# Fitting a nanobody to the helices of a tetratricopeptide repeat protein

This site posed a problem of mixed chemistry. The target, a tetratricopeptide repeat protein from Nostoc sp., displayed leucines and alanines beside several glutamates, and covering such nonpolar surface risks stripping water from the nearby charges. The outcomes below were estimated by computer from predicted interfaces, and neither structures nor binding were measured.

Target: MKQKPDDVVAYVRLAKLLSDQNKTEAALALFQQALKIEPSVQIYTDLGMWLLDIQKPEEAIAAFQEALRLNPGHQNAAQAFNKLQHNSHDR

Starting nanobody: QVQLVESGGGSVQAGGSLRLSCAASGNLGKFYIMGWFRQGPGKEREGVASIIIVVIRTYYTDSVKGRFTISQDNAKNTIYLQMNSLKPEDTAMYFCAGRRNFVRTPGYEFTPSYWGRGTQVTVSS

The predicted pose of the binder on its target:
């Protein structure tokens, strides 16, 4: 039986609440559960934005790359990715 | 300090399956990428499969695609390699490996910072 899309949204909402409580590892686990249910552009973008919020820009690059792999024209992911490439070194 | 401990190796006939486990003694979430390397008799060590922990993105060398599956269980600080349809050419010492630092161009090969001691896989005809 497939889980509903509402379950995925709830996982992301709960992840952000846990992050506000400094429970970063639990928050990541919920993002990963959401990805297992629906590996979508929106979930990868939300994960990338959250990783930026917790000051993990290199991991955020990985998330935005996955979002862009699924939809190369996604504006939010492309903007975030481009900003990170300008701020990071040519490594 | 992190230690990587492999298990699940052994002997199996061609066509069989094995599941390797690699338990990290520390926090698995501290790794950016983890993976499996192998070294056959008289050969150089080569990358087999890798996974970017945060995004669950997997990579495989061509010779194992469709037969091997890498996965992770962060609650157990463990990664796995499910090996199906094994061939005698898969005979090798298999090493778990990990890297904490970012990798700009990730793939089934990467430069590890941590290595396990290895587990032997032997596939007979």

Numbering is sequential along each chain and follows no antibody scheme. Residues belong to the nanobody unless labelled as the target's. Each variant was built on and compared with the baseline, the best design up to that point.

## CDR2 and the flanking loops

The first variant combined I53F and V55Q in CDR2. I53 had made a backbone hydrogen bond to target Q32, while V55 lay against target A62, A63 and E66. Predicted binding was greatly reduced. No reliable pose emerged, but a polar glutamine may have suited the alanine surface poorly.

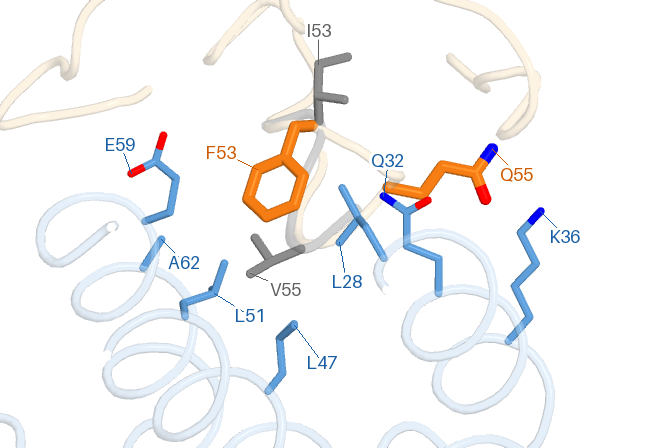
V55Q and I53F overlaid on the earlier pose near target Q32 and A62, with old side chains gray, new ones orange and target residues blue. In every panel, a dashed line is a polar contact in that particular model; the description keeps to bonds found in a majority of the models.

Next came N27G, Y32F, V55W and F102W. In CDR1, N27 had grazed target E25, and Y32 target E58, E59 and A62. V55 had covered the alanines, and F102 in CDR3 had touched target E58. This variant ranked far lower. Its placement was also uncertain, though tryptophan was plausibly too bulky for position 55.

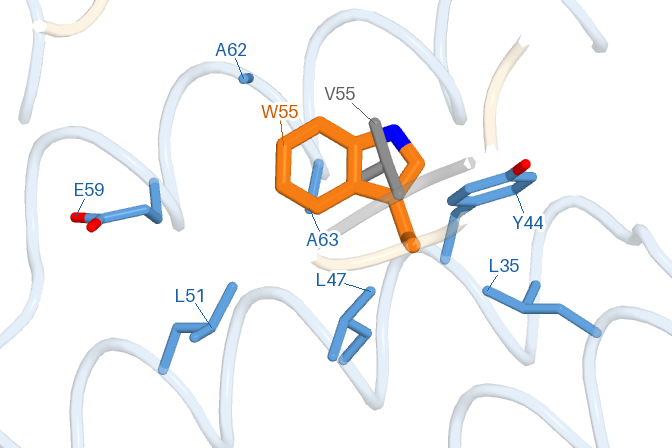
V55W near target L47, A62 and A63.

N27Y, V54D, I56V and R104S followed. V54 had contacted target L51 and E59 and hydrogen-bonded to target Q32 through its backbone. I56 had rested on target Q32 and K36, while N27 and R104 made only glancing contacts. The result was a much poorer predicted binder, without a dependable pose. Aspartate beside a leucine and a glutamate was a likely liability.

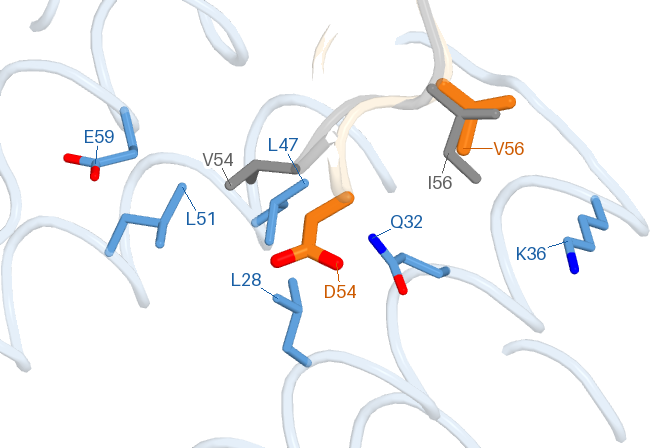
V54D and I56V overlaid on the earlier pose near target Q32, L51 and E59.

R57H and R104F replaced two arginines. R57 had formed a salt bridge with target E66, close to the like-charged target R69, and R104 had brushed target Q85 and H89. The pair badly underperformed in silico. Losing positive charge against an acidic surface may have mattered, but the model gave no trustworthy pose to inspect.

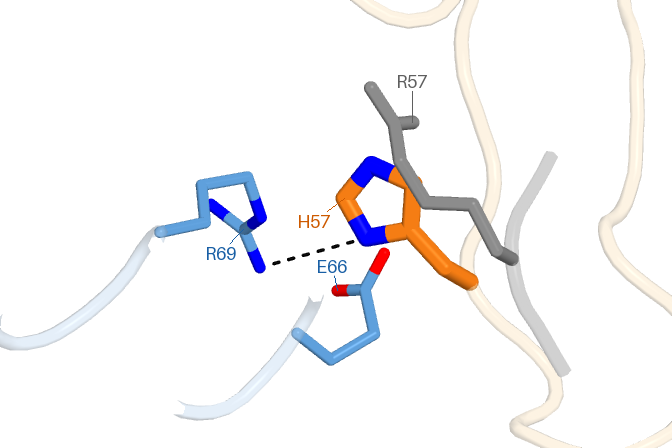
R57H near target E66 and R69.

## The CDR1 and CDR3 edges

G29T was paired with I56L. G29 had no consistent contact, and I56 lay on target Q32 and K36. Predicted binding improved, and both substitutions entered the baseline. T29 reached target L28, while L56 kept the same partners. Threonine probably added nonpolar contact where glycine offered none, although its share of the gain was not isolated.

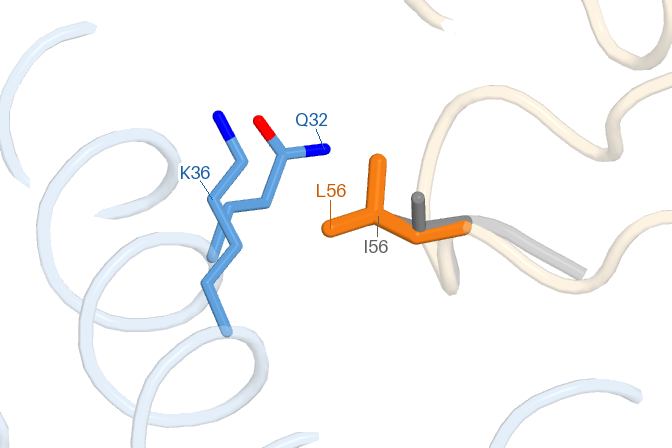
I56L beside target Q32 and K36.

Another variant carried Y32F, R100K, F102R and P106E. Y32 had lain against target E59 and A62, and F102 against target E58 and I61, whereas R100 and P106 had no lasting contacts. It outperformed the baseline in silico, and all four were carried forward.

F32 and R102 kept those partners, and R102 added a backbone hydrogen bond to target E58. K100 stayed clear, E106 grazed target Q65, and V54 gained target L47, though R57 lost its salt bridge. Arginine plausibly suited this edge because its long chain can cover nonpolar surface while bringing positive charge near glutamates.

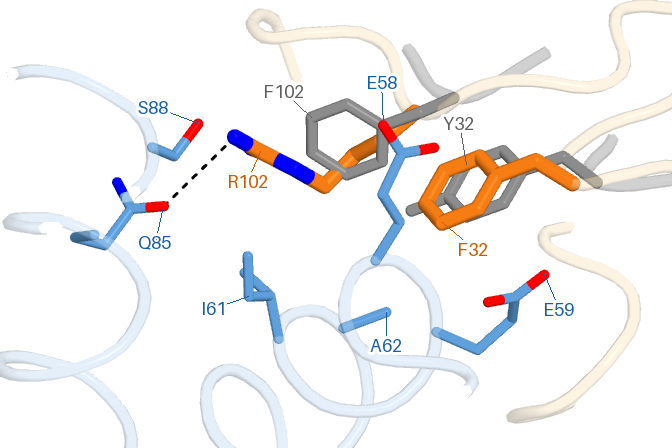
F102R and Y32F near target E58, E59, I61 and A62.

N27Y, F32H, L56S and R102H came together. N27 had hydrogen-bonded to target E25, F32 had covered target E59 and A62, L56 target Q32 and K36, and R102 target E58 and I61. The variant ranked far lower. Y27 touched target E25 without the bond, S56 scarcely reached the target, and the histidines lost target A62 and I61. A hydrogen bond from H32 and salt bridges from R57 and E106 apparently could not repay the lost packing.

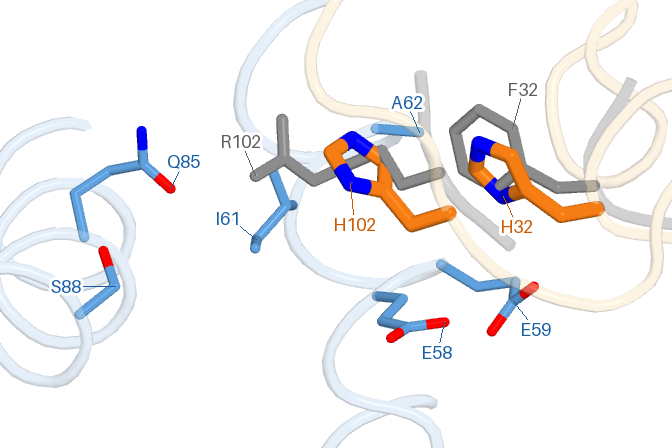
R102H and F32H near target E58, E59, I61 and A62.

## Around the leucines and alanines

V55T was combined with Y108P. V55 had sat on target A62, A63 and E66, with Y108 making no stable contact. Predicted binding was reduced. T55 kept the same neighbours and R57 regained its salt bridge, but V54 lost target L47 and L51. Threonine resembles valine in shape, so its hydroxyl may have been unwelcome in this nonpolar spot.

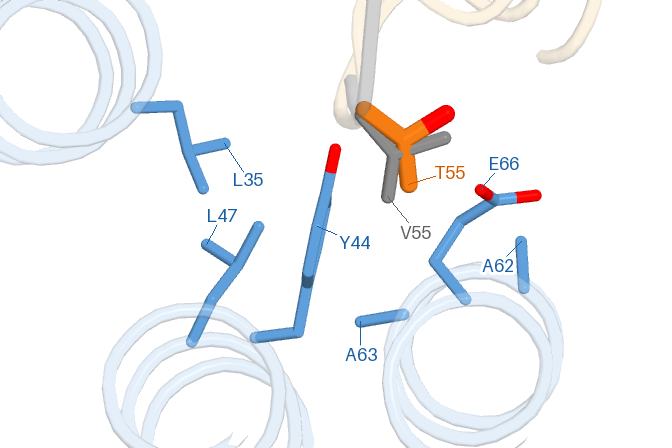
V55T near target A62, A63 and E66.

The next substitutions were T29R, F32V, I52Y and V55M. T29 had hydrogen-bonded to target E25 and touched target L28, F32 and V55 had shared target A62, and I52 had skimmed it. This was a far poorer predicted binder. R29 formed a salt bridge with target E25 and M55 extended to target Y44, but V32 and Y52 both lost target A62. Thinner coverage there probably outweighed the added contacts.

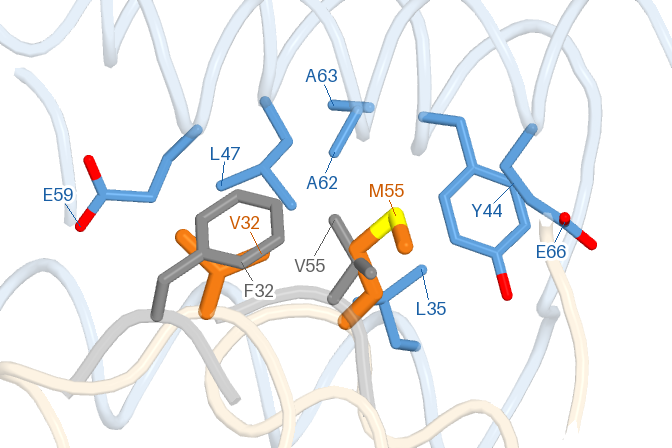
V55M and F32V near target Y44, E59 and A62.

N27T, F32R, V54Y and L56F were tried together. N27 had bonded to target E25, F32 had covered target E59 and A62, V54 target L28, L47, L51 and E59, and L56 target Q32 and K36. Predicted binding fell sharply. T27 kept its bond, but R32 traded its packing for a hydrogen bond to the backbone of target E58. Y54 lost target L47, F56 shifted toward target L28 and L35, and I53 and V54's replacement no longer bonded to target Q32. CDR2 had probably been displaced.

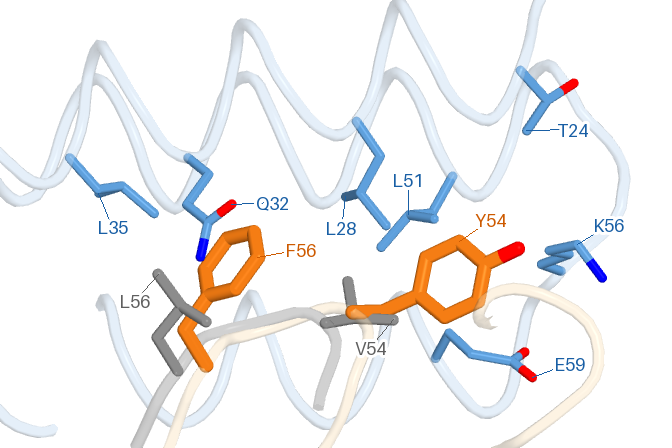
V54Y and L56F near target L28, Q32, L35 and L51.

V55T returned with S113D, altering the valine on the target's alanines and a serine with no persistent contact. The variant underperformed in silico. T55 held its place, D113 stayed clear, and V54 again lost target L47 and L51. The same pattern with a different companion strengthened the case against threonine at 55.

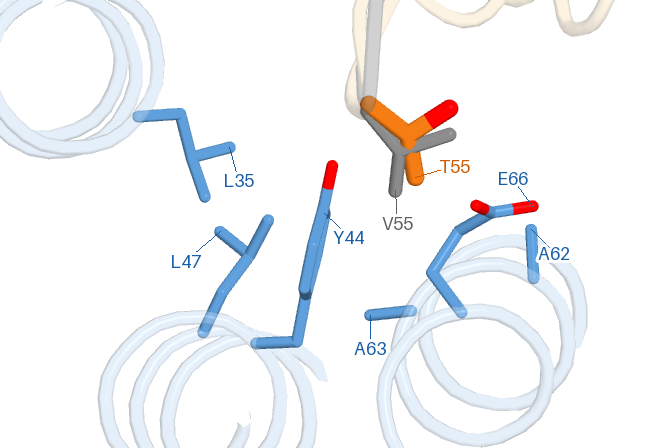
V55T near target L47, A62 and A63.

V54W and R102K changed the valine among the target's leucines and the arginine on target E58 and I61. Predicted binding was essentially unchanged, and the baseline stayed. W54 kept the backbone bond to target Q32 and spread onto target T24, W50, I54 and K56, but left target L47. K102 lost target I61. A large ring could apparently fit at 54, with gains and losses perhaps cancelling.

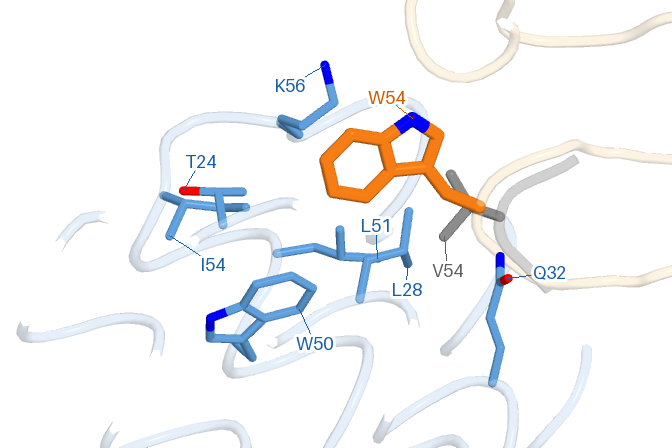
V54W near target L28, W50, L51 and I54.

F32V and I53N altered the ring on target E59 and A62 and the residue whose backbone bonded to target Q32. The variant ranked much lower. N53 preserved that bond, but V32 only brushed target E58, and T29, V54 and V55 lost target L28, L51 and A62, respectively. Smaller side chains may have left the loops poorly supported.

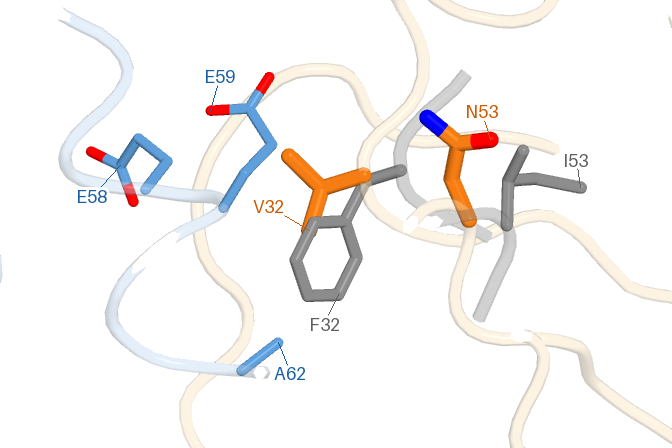
F32V and I53N near target E58, E59 and A62.

## Target E58 and the CDR3 loop

T29V, F32M, L56I and R102K formed another variant. T29 had bonded to target E25, F32 had touched target A62, L56 target K36, and R102 target I61. It was a poorer predicted binder. Each of those contacts disappeared, although all four positions still met the target. Several small losses from these conservative substitutions probably added up.

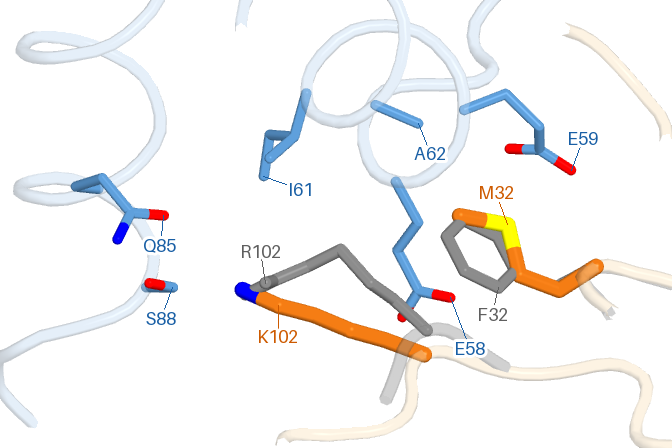
R102K and F32M near target E58, E59, I61 and A62.

R57Y and R102N replaced the arginine on target E66 and the one on target E58 and I61. Predicted binding was greatly reduced. Y57 lay against target E66 and R69, and N102 kept the backbone bond but lost target I61. As with R57H and R104F, removing two positive charges may have weakened attraction to the acidic face.

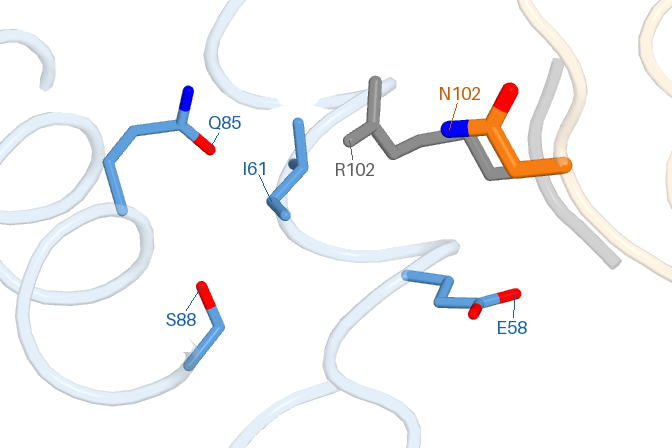
R102N near target E58 and I61.

N101R was paired with V103P. N101 had only skimmed target E58, and V103 had no regular partner. This variant ranked higher and became the baseline. R101 lay against target E58 and formed a salt bridge with it, and F32 also reached that glutamate. Charge pairing was the likely benefit, though P103, still out of contact, may have stiffened the loop.

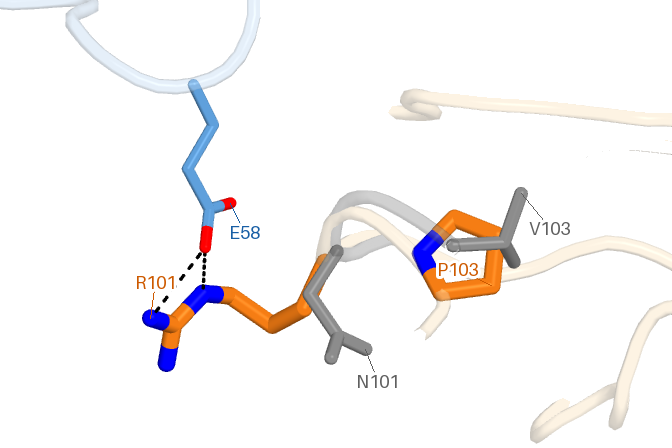
N101R and V103P near target E58.

I33Q and T111P changed residues with no consistent target contact. The variant ranked about level, and neither substitution was kept. Both new side chains remained off the interface, and F32's loss of target E58 appeared to cost little.

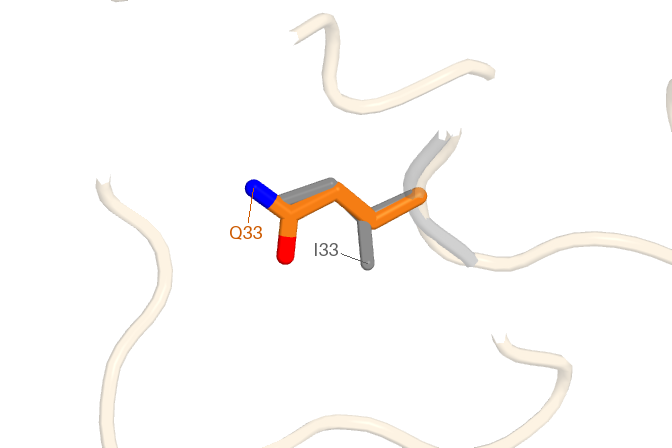
I33Q, with no target residue close enough to draw.

R99T and T111P likewise replaced residues that made no lasting contact. Predicted binding hardly changed, so the baseline stood. Neither new residue engaged the target, but the salt bridge to target E58 passed from R101 to R102, which lost its backbone bond. Either arginine could apparently supply the charge.

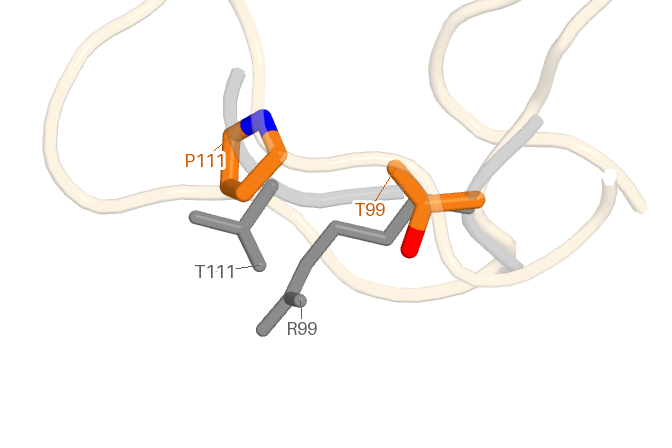
R99T and T111P, with no target residue close enough to draw.

## The whole interface

The best design carried G29T, Y32F, I56L, R100K, N101R, F102R, V103P and P106E. It was a far better predicted binder than the start, with a confidently modelled interface in which R57 again paired with target E66.

Final nanobody: QVQLVESGGGSVQAGGSLRLSCAASGNLTKFFIMGWFRQGPGKEREGVASIIIVVLRTYYTDSVKGRFTISQDNAKNTIYLQMNSLKPEDTAMYFCAGRKRRPRTEGYEFTPSYWGRGTQVTVSS

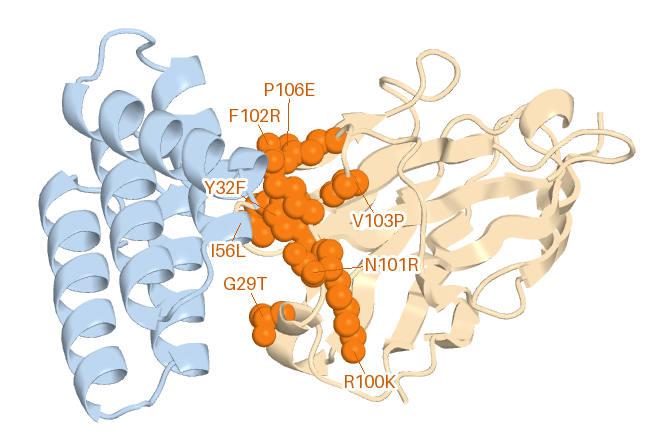
The final complex, with the target pale blue, the binder pale orange and the substituted side chains as orange spheres.

The predictions favored a nonpolar center: V54 against target L28, L47 and L51, a compact V55 on target A62 and A63, F32 over target E59 and A62, and L56 along target Q32 and K36. Hydrogen bonds from the backbones of 53 and 54 and from framework N74 held target Q32, while small polar residues at 27 and 29 met target E25. At the acidic rim, the models favored arginine at 57 for target E66 and at 101 and 102 for target E58, with R102 also covering target I61.

Most substitutions came in groups, so individual preferences remained inferences. The predictions argued against polar or larger residues at 55, aspartate at 54, smaller or charged replacements for F32, and stripping the interface arginines. They also gave no support to gaining a salt bridge at the expense of central packing.